# Fitting a minibinder to a ModE-family regulator

How can a small protein cover exposed aromatic and methionine side chains while also satisfying the positive charges and backbone groups among them? That is the problem posed by this site on a putative ModE-family transcriptional regulator from Desulfovibrionaceae.

Target sequence: MDQLAPRMRVKIWLEEDENMIFGPGCAMLLREIERCGSLAGAVKGLKMSYRAAWGHIKKVEDNLGVNLVEKQGGNKSGYSLSEQGQTLLEAYEAWYTAVEETSLKLAQQYFPWPVKR

Starting binder, 78 residues: DEEYLKELIKEQLKFYAEQKEKIDDDDMGEEDREVIEEDDATYEKVKKYFKENGLSDVEKNPDIQKFLRFFYFFYYFN

Predicted starting complex, target first:
Amino acid sequence: MDQLAPRMRVKIWLEEDENMIFGPGCAMLLREIERCGSLAGAVKGLKMSYRAAWGHIKKVEDNLGVNLVEKQGGNKSGYSLSEQGQTLLEAYEAWYTAVEETSLKLAQQYFPWPVKR
Amino acid sequence: DEEYLKELIKEQLKFYAEQKEKIDDDDMGEEDREVIEEDDATYEKVKKYFKENGLSDVEKNPDIQKFLRFFYFFYYFN
């Protein structure tokens, strides 16, 4: 019996001309924005720099030509996840889930260890 | 080790300064500006500390530890 029970990890992203477009950092940030309802809440929860998060989001938006976040009006005038942001986040998460499940099955087929998540 | 952290802090200070030039605080909401002001204060403390002290006890300085956390998701997760 093998003593190893290794854990599989995958990291996937989209890029164009060697520029990162959408990856796990962006997805994590957008998911937290959705959970908190605002970019300010998200960066506090993730303990990130607001400016770094903003800059990353704006770079991705510029590369894609769509808004991932949108400014809220009224008393709560921060940034929240746009409809396009939600759609792309869900697409990335579905893609990640499918890749992870398939990759796990392949790792269990090709390696002699009980590979786990 | 200590040299790696010093170079990382230098790069993060430069990157943070570049980001400050890109964001117009007037476009942000009140909660956003409050977070930005707190982050900027941390940046200024780290910048001053690094200029005056160099390498001493960076792992134990809470302002440096907070500042290093600002960017760690982008180094690990893209």

All structures and outcomes here are computed, with no binding measurements behind them. Each mutant is compared with its parent, the best design so far.

## V35I

Val35, in binder helix 2, rests against the target's Ala40, Lys44 and Tyr50. Does an extra carbon matter?

The ranking hardly moves, and Val35 stays. Isoleucine reaches target Val43 but leaves Tyr50, apparently an even trade.

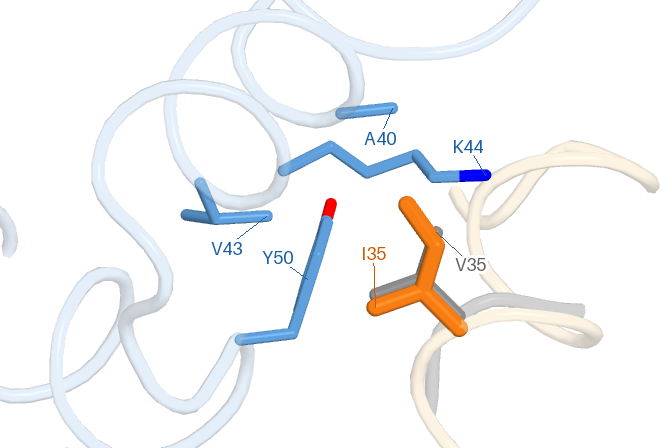
V35I beside target Ala40, Val43, Lys44 and Tyr50, with the old side chain gray, the new one orange and target residues blue. The close-ups each come from a single predicted structure, whose polar contacts are dashed; a bond that most other predictions lack is treated as absent in the text.

## I23Q+D39E

The binder's Ile23 lies against target Arg51 and Trp54, while its Asp39 hydrogen-bonds to the target's Tyr50 backbone. What do an amide and a longer acid bring?

They bring a predicted gain, and both are kept. Gln23 hydrogen-bonds to Arg51 and still touches Trp54. Glu39 bonds to target Ser49 and the backbones of Tyr50 and Arg51. The richer network probably helps, though neither substitution can be credited alone.

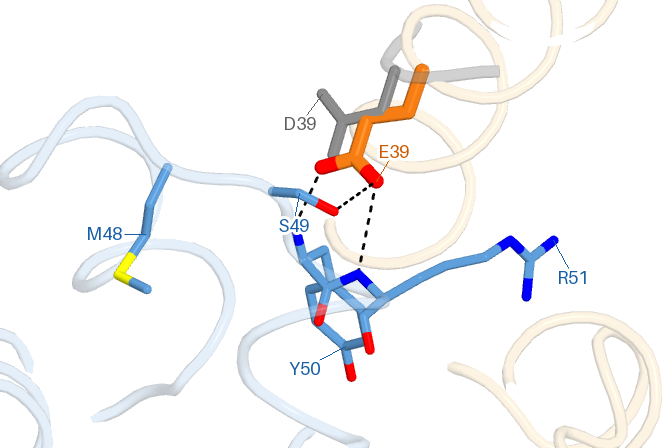
D39E beside target Ser49, Tyr50 and Arg51.

## F74L

Phe74, in binder helix 3, covers target Met48, Ala52, Ala53 and His56. How does leucine compare?

It ranks about level, so the parent stands. Leu74 touches only Ala52 and His56, suggesting that the full ring is dispensable.

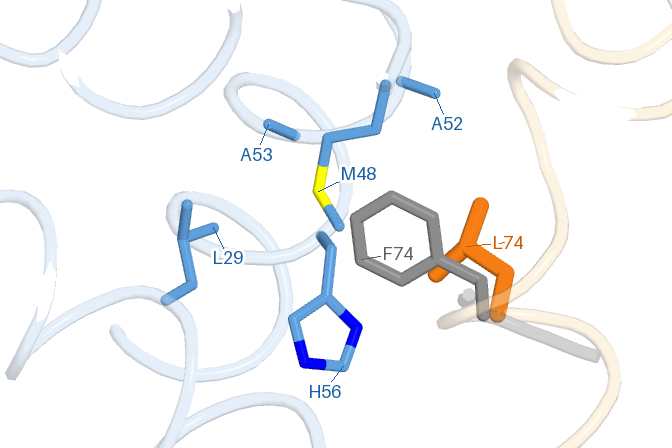
F74L among target Met48, Ala52, Ala53 and His56.

## G29D+I36M

Binder loop residue Gly29 grazes target Lys76 and Ser77, and Ile36 in helix 2 meets target Tyr50 and Arg51. What happens with aspartate and methionine?

The pair is predicted to destabilize the complex and is dropped. Asp29 touches Ser77 and Met36 keeps both neighbors, but the binder's Asp25 and Asp27 lose their salt bridges. Replacing the flexible glycine may disturb the loop, although methionine could also contribute.

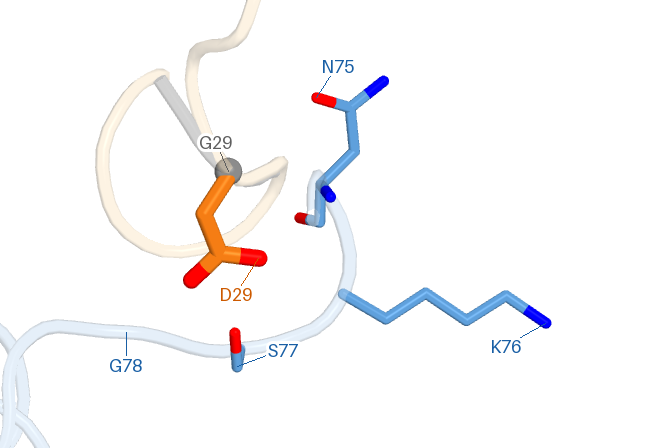
G29D beside target Asn75, Lys76, Ser77 and Gly78.

## K20M

Lys20, in binder helix 1, leans on target Arg51 despite their like charges. What if it becomes neutral?

Predicted binding is essentially unchanged, and lysine stays. Met20 keeps the contact, so the repulsion probably costs little.

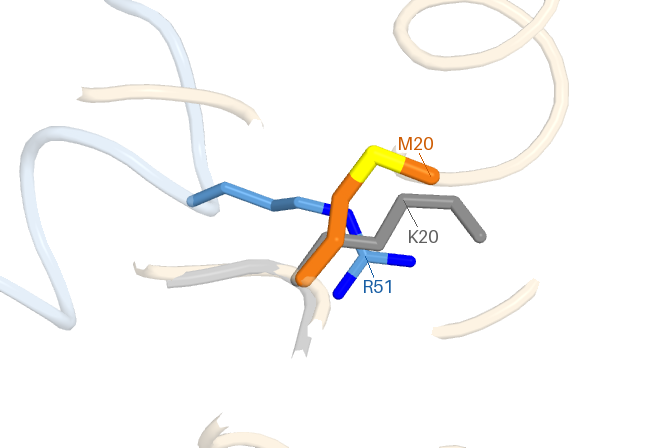
K20M beside target Arg51.

## D26K+F77Y

Binder Asp26 has no steady partner, while Phe77 in helix 3 touches target Gly25 and Met28. Do a reversed charge and an added hydroxyl register?

The mutant ranks alongside the parent and is set aside. Lys26 finds no partner either, and Tyr77 retains target Met28 while leaving Gly25. Both positions seem tolerant.

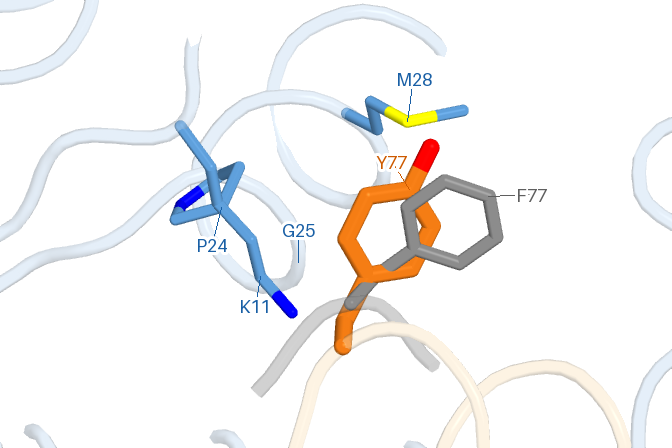
F77Y near target Lys11, Pro24, Gly25 and Met28.

## Y76F

Binder Tyr76 hydrogen-bonds through its backbone to target Lys11. What follows from removing its hydroxyl?

There is no clear predicted change, and tyrosine remains. Phe76 only brushes Lys11, so that bond appears to contribute little.

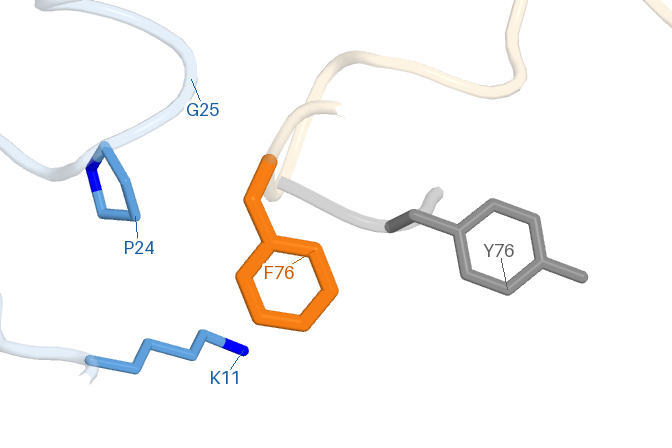
Y76F near target Lys11, Pro24 and Gly25, with the old binder laid onto the new pose.

## K22L+E39Y+F74N

Binder Lys22 touches target Trp54, Glu39 bonds to the target's Ser49–Arg51 segment, and Phe74 covers the patch around target Ala52. How do leucine, tyrosine and asparagine fare in their places?

The predicted loss is large, and none is kept. Leu22 still meets Trp54, but Tyr39 trades the glutamate's network for a bond to the target's Lys47 backbone, and Asn74 leaves its patch. Lost hydrogen bonds and lost nonpolar cover are both plausible causes.

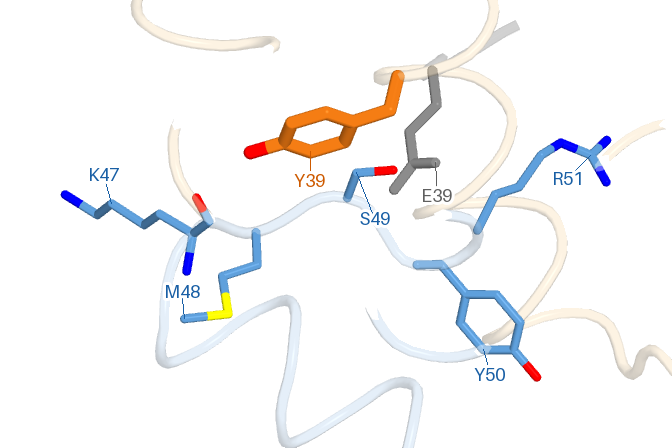
E39Y beside target Lys47, Met48, Ser49, Tyr50 and Arg51.

## D25I+M28L+V35I

In the binder, Asp25 forms a salt bridge with target Arg51, Met28 skims target residues including Tyr50 and Lys71, and Val35 touches target Lys44. What comes of branched hydrocarbons at all three?

This mutant is predicted to strengthen binding and becomes the parent. Ile25 gives up the salt bridge, Leu28 settles against target Tyr50, Lys71 and Tyr79, and Ile35 spans target Ala40 and Lys44. The loop backbone also gains bonds to target Lys76. Since V35I alone was neutral earlier, a better-seated loop is a likely, though unproven, explanation.

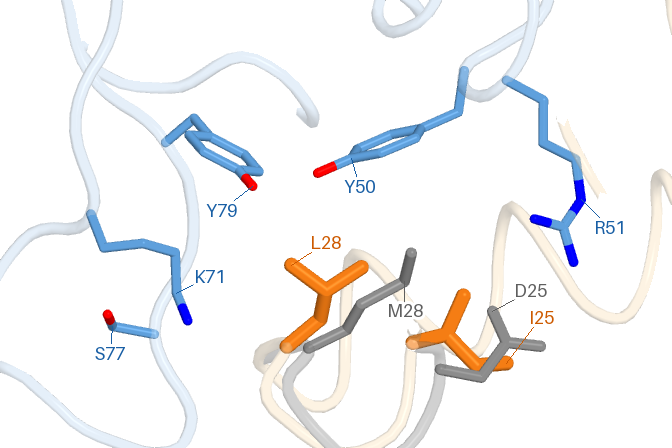
M28L+D25I among target Tyr50, Arg51, Lys71, Ser77 and Tyr79.

## E39Q

Binder Glu39 bonds to target Ser49 and the Tyr50 and Arg51 backbones. Does it need its charge?

Apparently not: the ranking holds, and glutamate stays. Gln39 bonds to the target backbone at Met48 and Tyr50, suggesting that hydrogen bonding matters more here than charge.

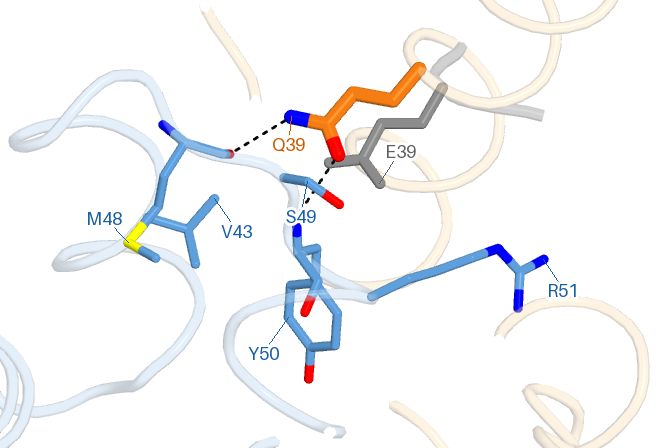
E39Q beside target Met48, Ser49, Tyr50 and Arg51.

## I36Y

Binder Ile36 sits against target Tyr50 and Arg51. What does an aromatic ring do here?

It is predicted to weaken binding greatly, so isoleucine stays. Tyr36 keeps Arg51 but loses Tyr50, and binder helix 1 loses contacts with target Trp54, Gly55 and His56. The ring may be too bulky for the helices to sit as before.

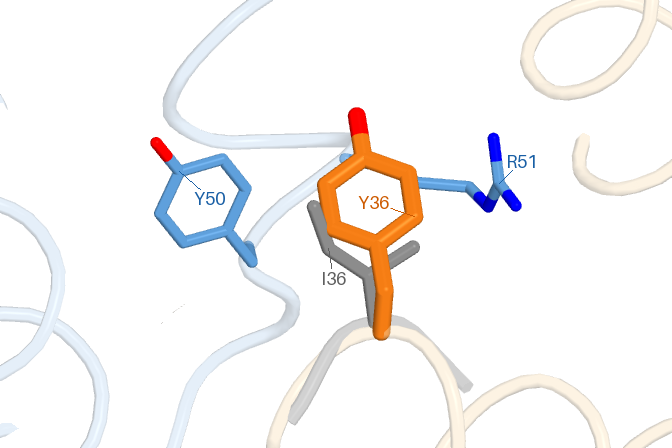
I36Y beside target Tyr50 and Arg51.

## Q19L

Gln19, in binder helix 1, contacts target Arg51 and Gly55. How does a nonpolar side chain of similar size compare?

The mutant ranks higher and is carried forward. Leu19 lies against Arg51 and target Trp54, while binder Tyr16 gains a hydrogen bond to Arg51. Leucine probably suits the indole ring and the arginine's hydrocarbon stem better than an amide does.

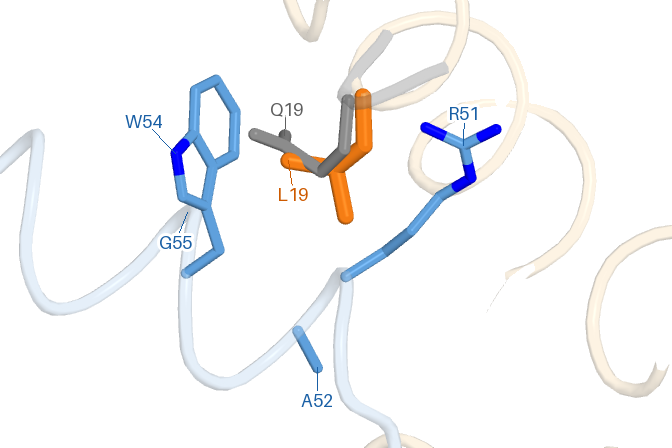
Q19L beside target Arg51, Ala52, Trp54 and Gly55.

## K20R+E39K+Y76E

Binder Lys20 touches target Arg51, Glu39 holds the target's Ser49–Arg51 segment, and the Tyr76 backbone bonds to target Lys11. What results from arginine, lysine and glutamate, respectively?

The mutant ranks far lower and is discarded. Its placement is too uncertain for contacts to explain the result. One possibility is that lysine, unable to accept hydrogen bonds, is mismatched with the backbone beside positive Arg51.

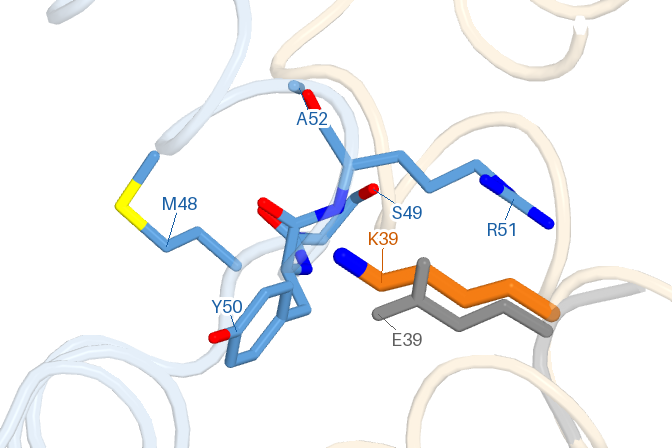
E39K near target Ser49, Tyr50 and Arg51, with the mutant laid onto the parent's pose.

## G29Y+I35W

Binder Gly29 shares a backbone hydrogen bond with target Ser77, and binder Ile35 touches target Ala40 and Lys44. What if both become aromatic?

A large predicted loss follows, leaving the parent in place. Trp35 reaches target Val43, Lys44 and Tyr50. Tyr29 touches Ser77 without the hydrogen bond, and the loop's bonds to target Lys76 disappear. Loop disruption is again plausible, but tryptophan's bulk cannot be excluded.

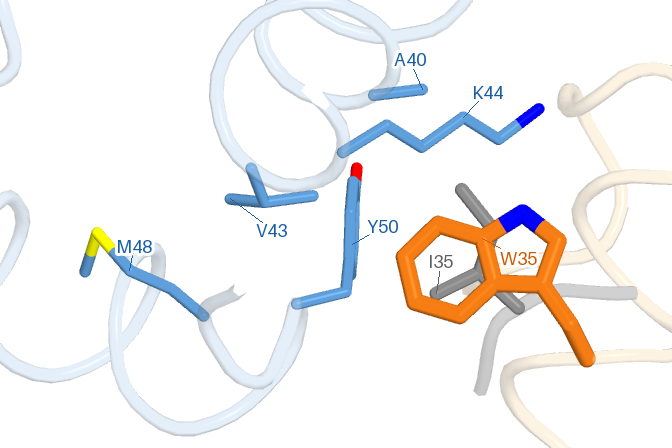
I35W among target Ala40, Val43, Lys44, Met48 and Tyr50.

## D32N+D40S

In binder helix 2, Asp32 hydrogen-bonds to target Tyr50 and Asp40 pairs with target Arg51. What does removing both charges do?

It is predicted to destabilize the complex, and both acids stay. Asn32 preserves its bond, but Ser40 has no steady partner, and binder Tyr16 loses its bond to Arg51. Less negative charge facing a basic surface may be responsible.

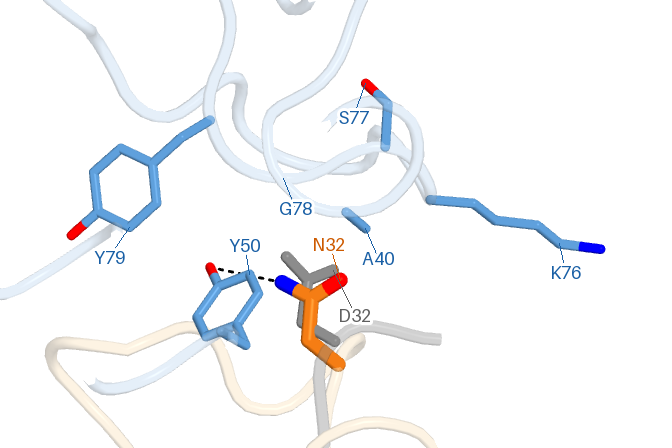
D32N near target Ala40, Tyr50, Lys76 and Tyr79.

## Q12K

Binder Gln12 makes no lasting target contact. Is a positive charge felt from there?

The prediction barely shifts, and glutamine is retained. Lys12 also lacks a partner and is presumably too distant to matter.

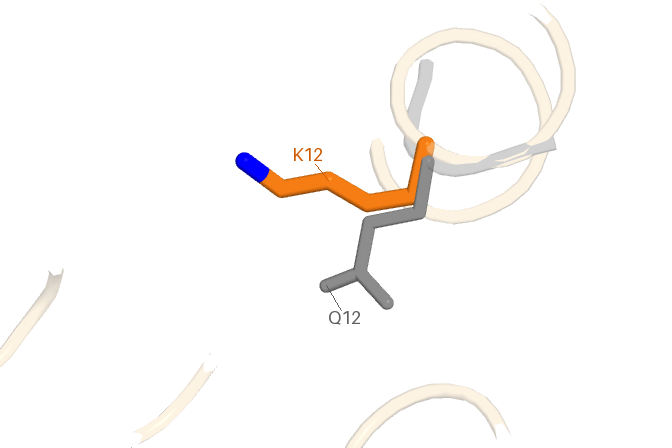
Q12K, with no target residue close enough to draw.

## E39D+D40S+F73I

Binder Glu39 and Asp40 engage the target's Ser49–Arg51 segment, while binder Phe73 covers target Gly25, Met28, Leu46 and Met48. What happens when all three shrink?

The mutant ranks about the same and is not adopted. Asp39 keeps only the Tyr50 backbone bond, Ser40 loses the salt bridge, and Ile73 retains the ring's neighbors. New bonds from binder Arg69 and Tyr72 to the target backbone around Leu46 may compensate. The Asp40 salt bridge thus seems dispensable in some settings.

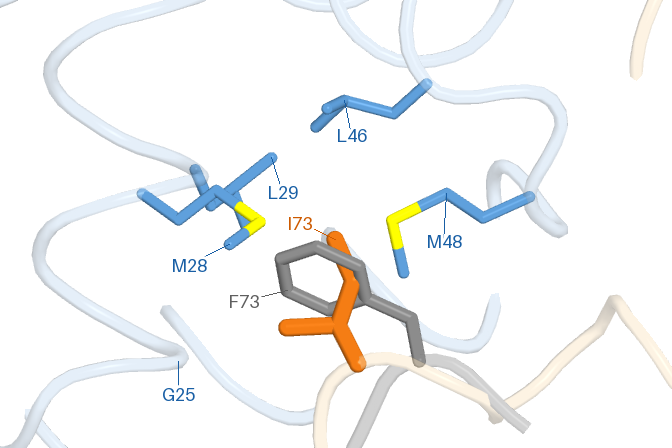
F73I among target Gly25, Met28, Leu46 and Met48.

## What this target wants from a binder

The best design carries Q19L+I23Q+D25I+M28L+V35I+D39E and ranks far higher than the start, with a confidently predicted interface.

Final sequence: DEEYLKELIKEQLKFYAELKEKQDIDDLGEEDREIIEEEDATYEKVKKYFKENGLSDVEKNPDIQKFLRFFYFFYYFN

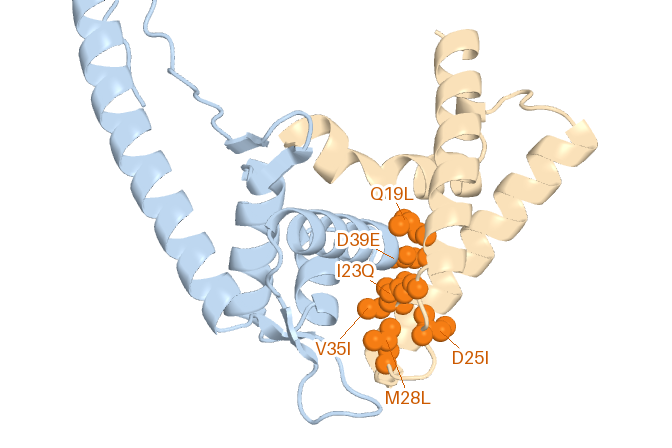
The final complex, with the target pale blue, the binder pale orange and side chains that differ from the start as orange spheres.

The predictions favor surrounding the target's Tyr50, Arg51 and Trp54 with medium-sized nonpolar side chains and hydrogen-bond partners. On the binder, Leu19, Leu28 and Ile36 supply the packing, while Tyr16, Gln23, Asp32 and Asp40 supply polar contacts. Binder position 39 suits a hydrogen-bond acceptor facing the target backbone: glutamate, glutamine or, in one combination, aspartate. Positions 73 and 74 provide nonpolar cover near target Met48 and Ala52, and each tolerates an aliphatic replacement.

The predictions argue most directly against tyrosine at binder position 36. Evidence from combined substitutions also cautions against replacing Gly29, placing tryptophan at 35, tyrosine or lysine at 39 or asparagine at 74, and neutralizing Asp32 and Asp40 together.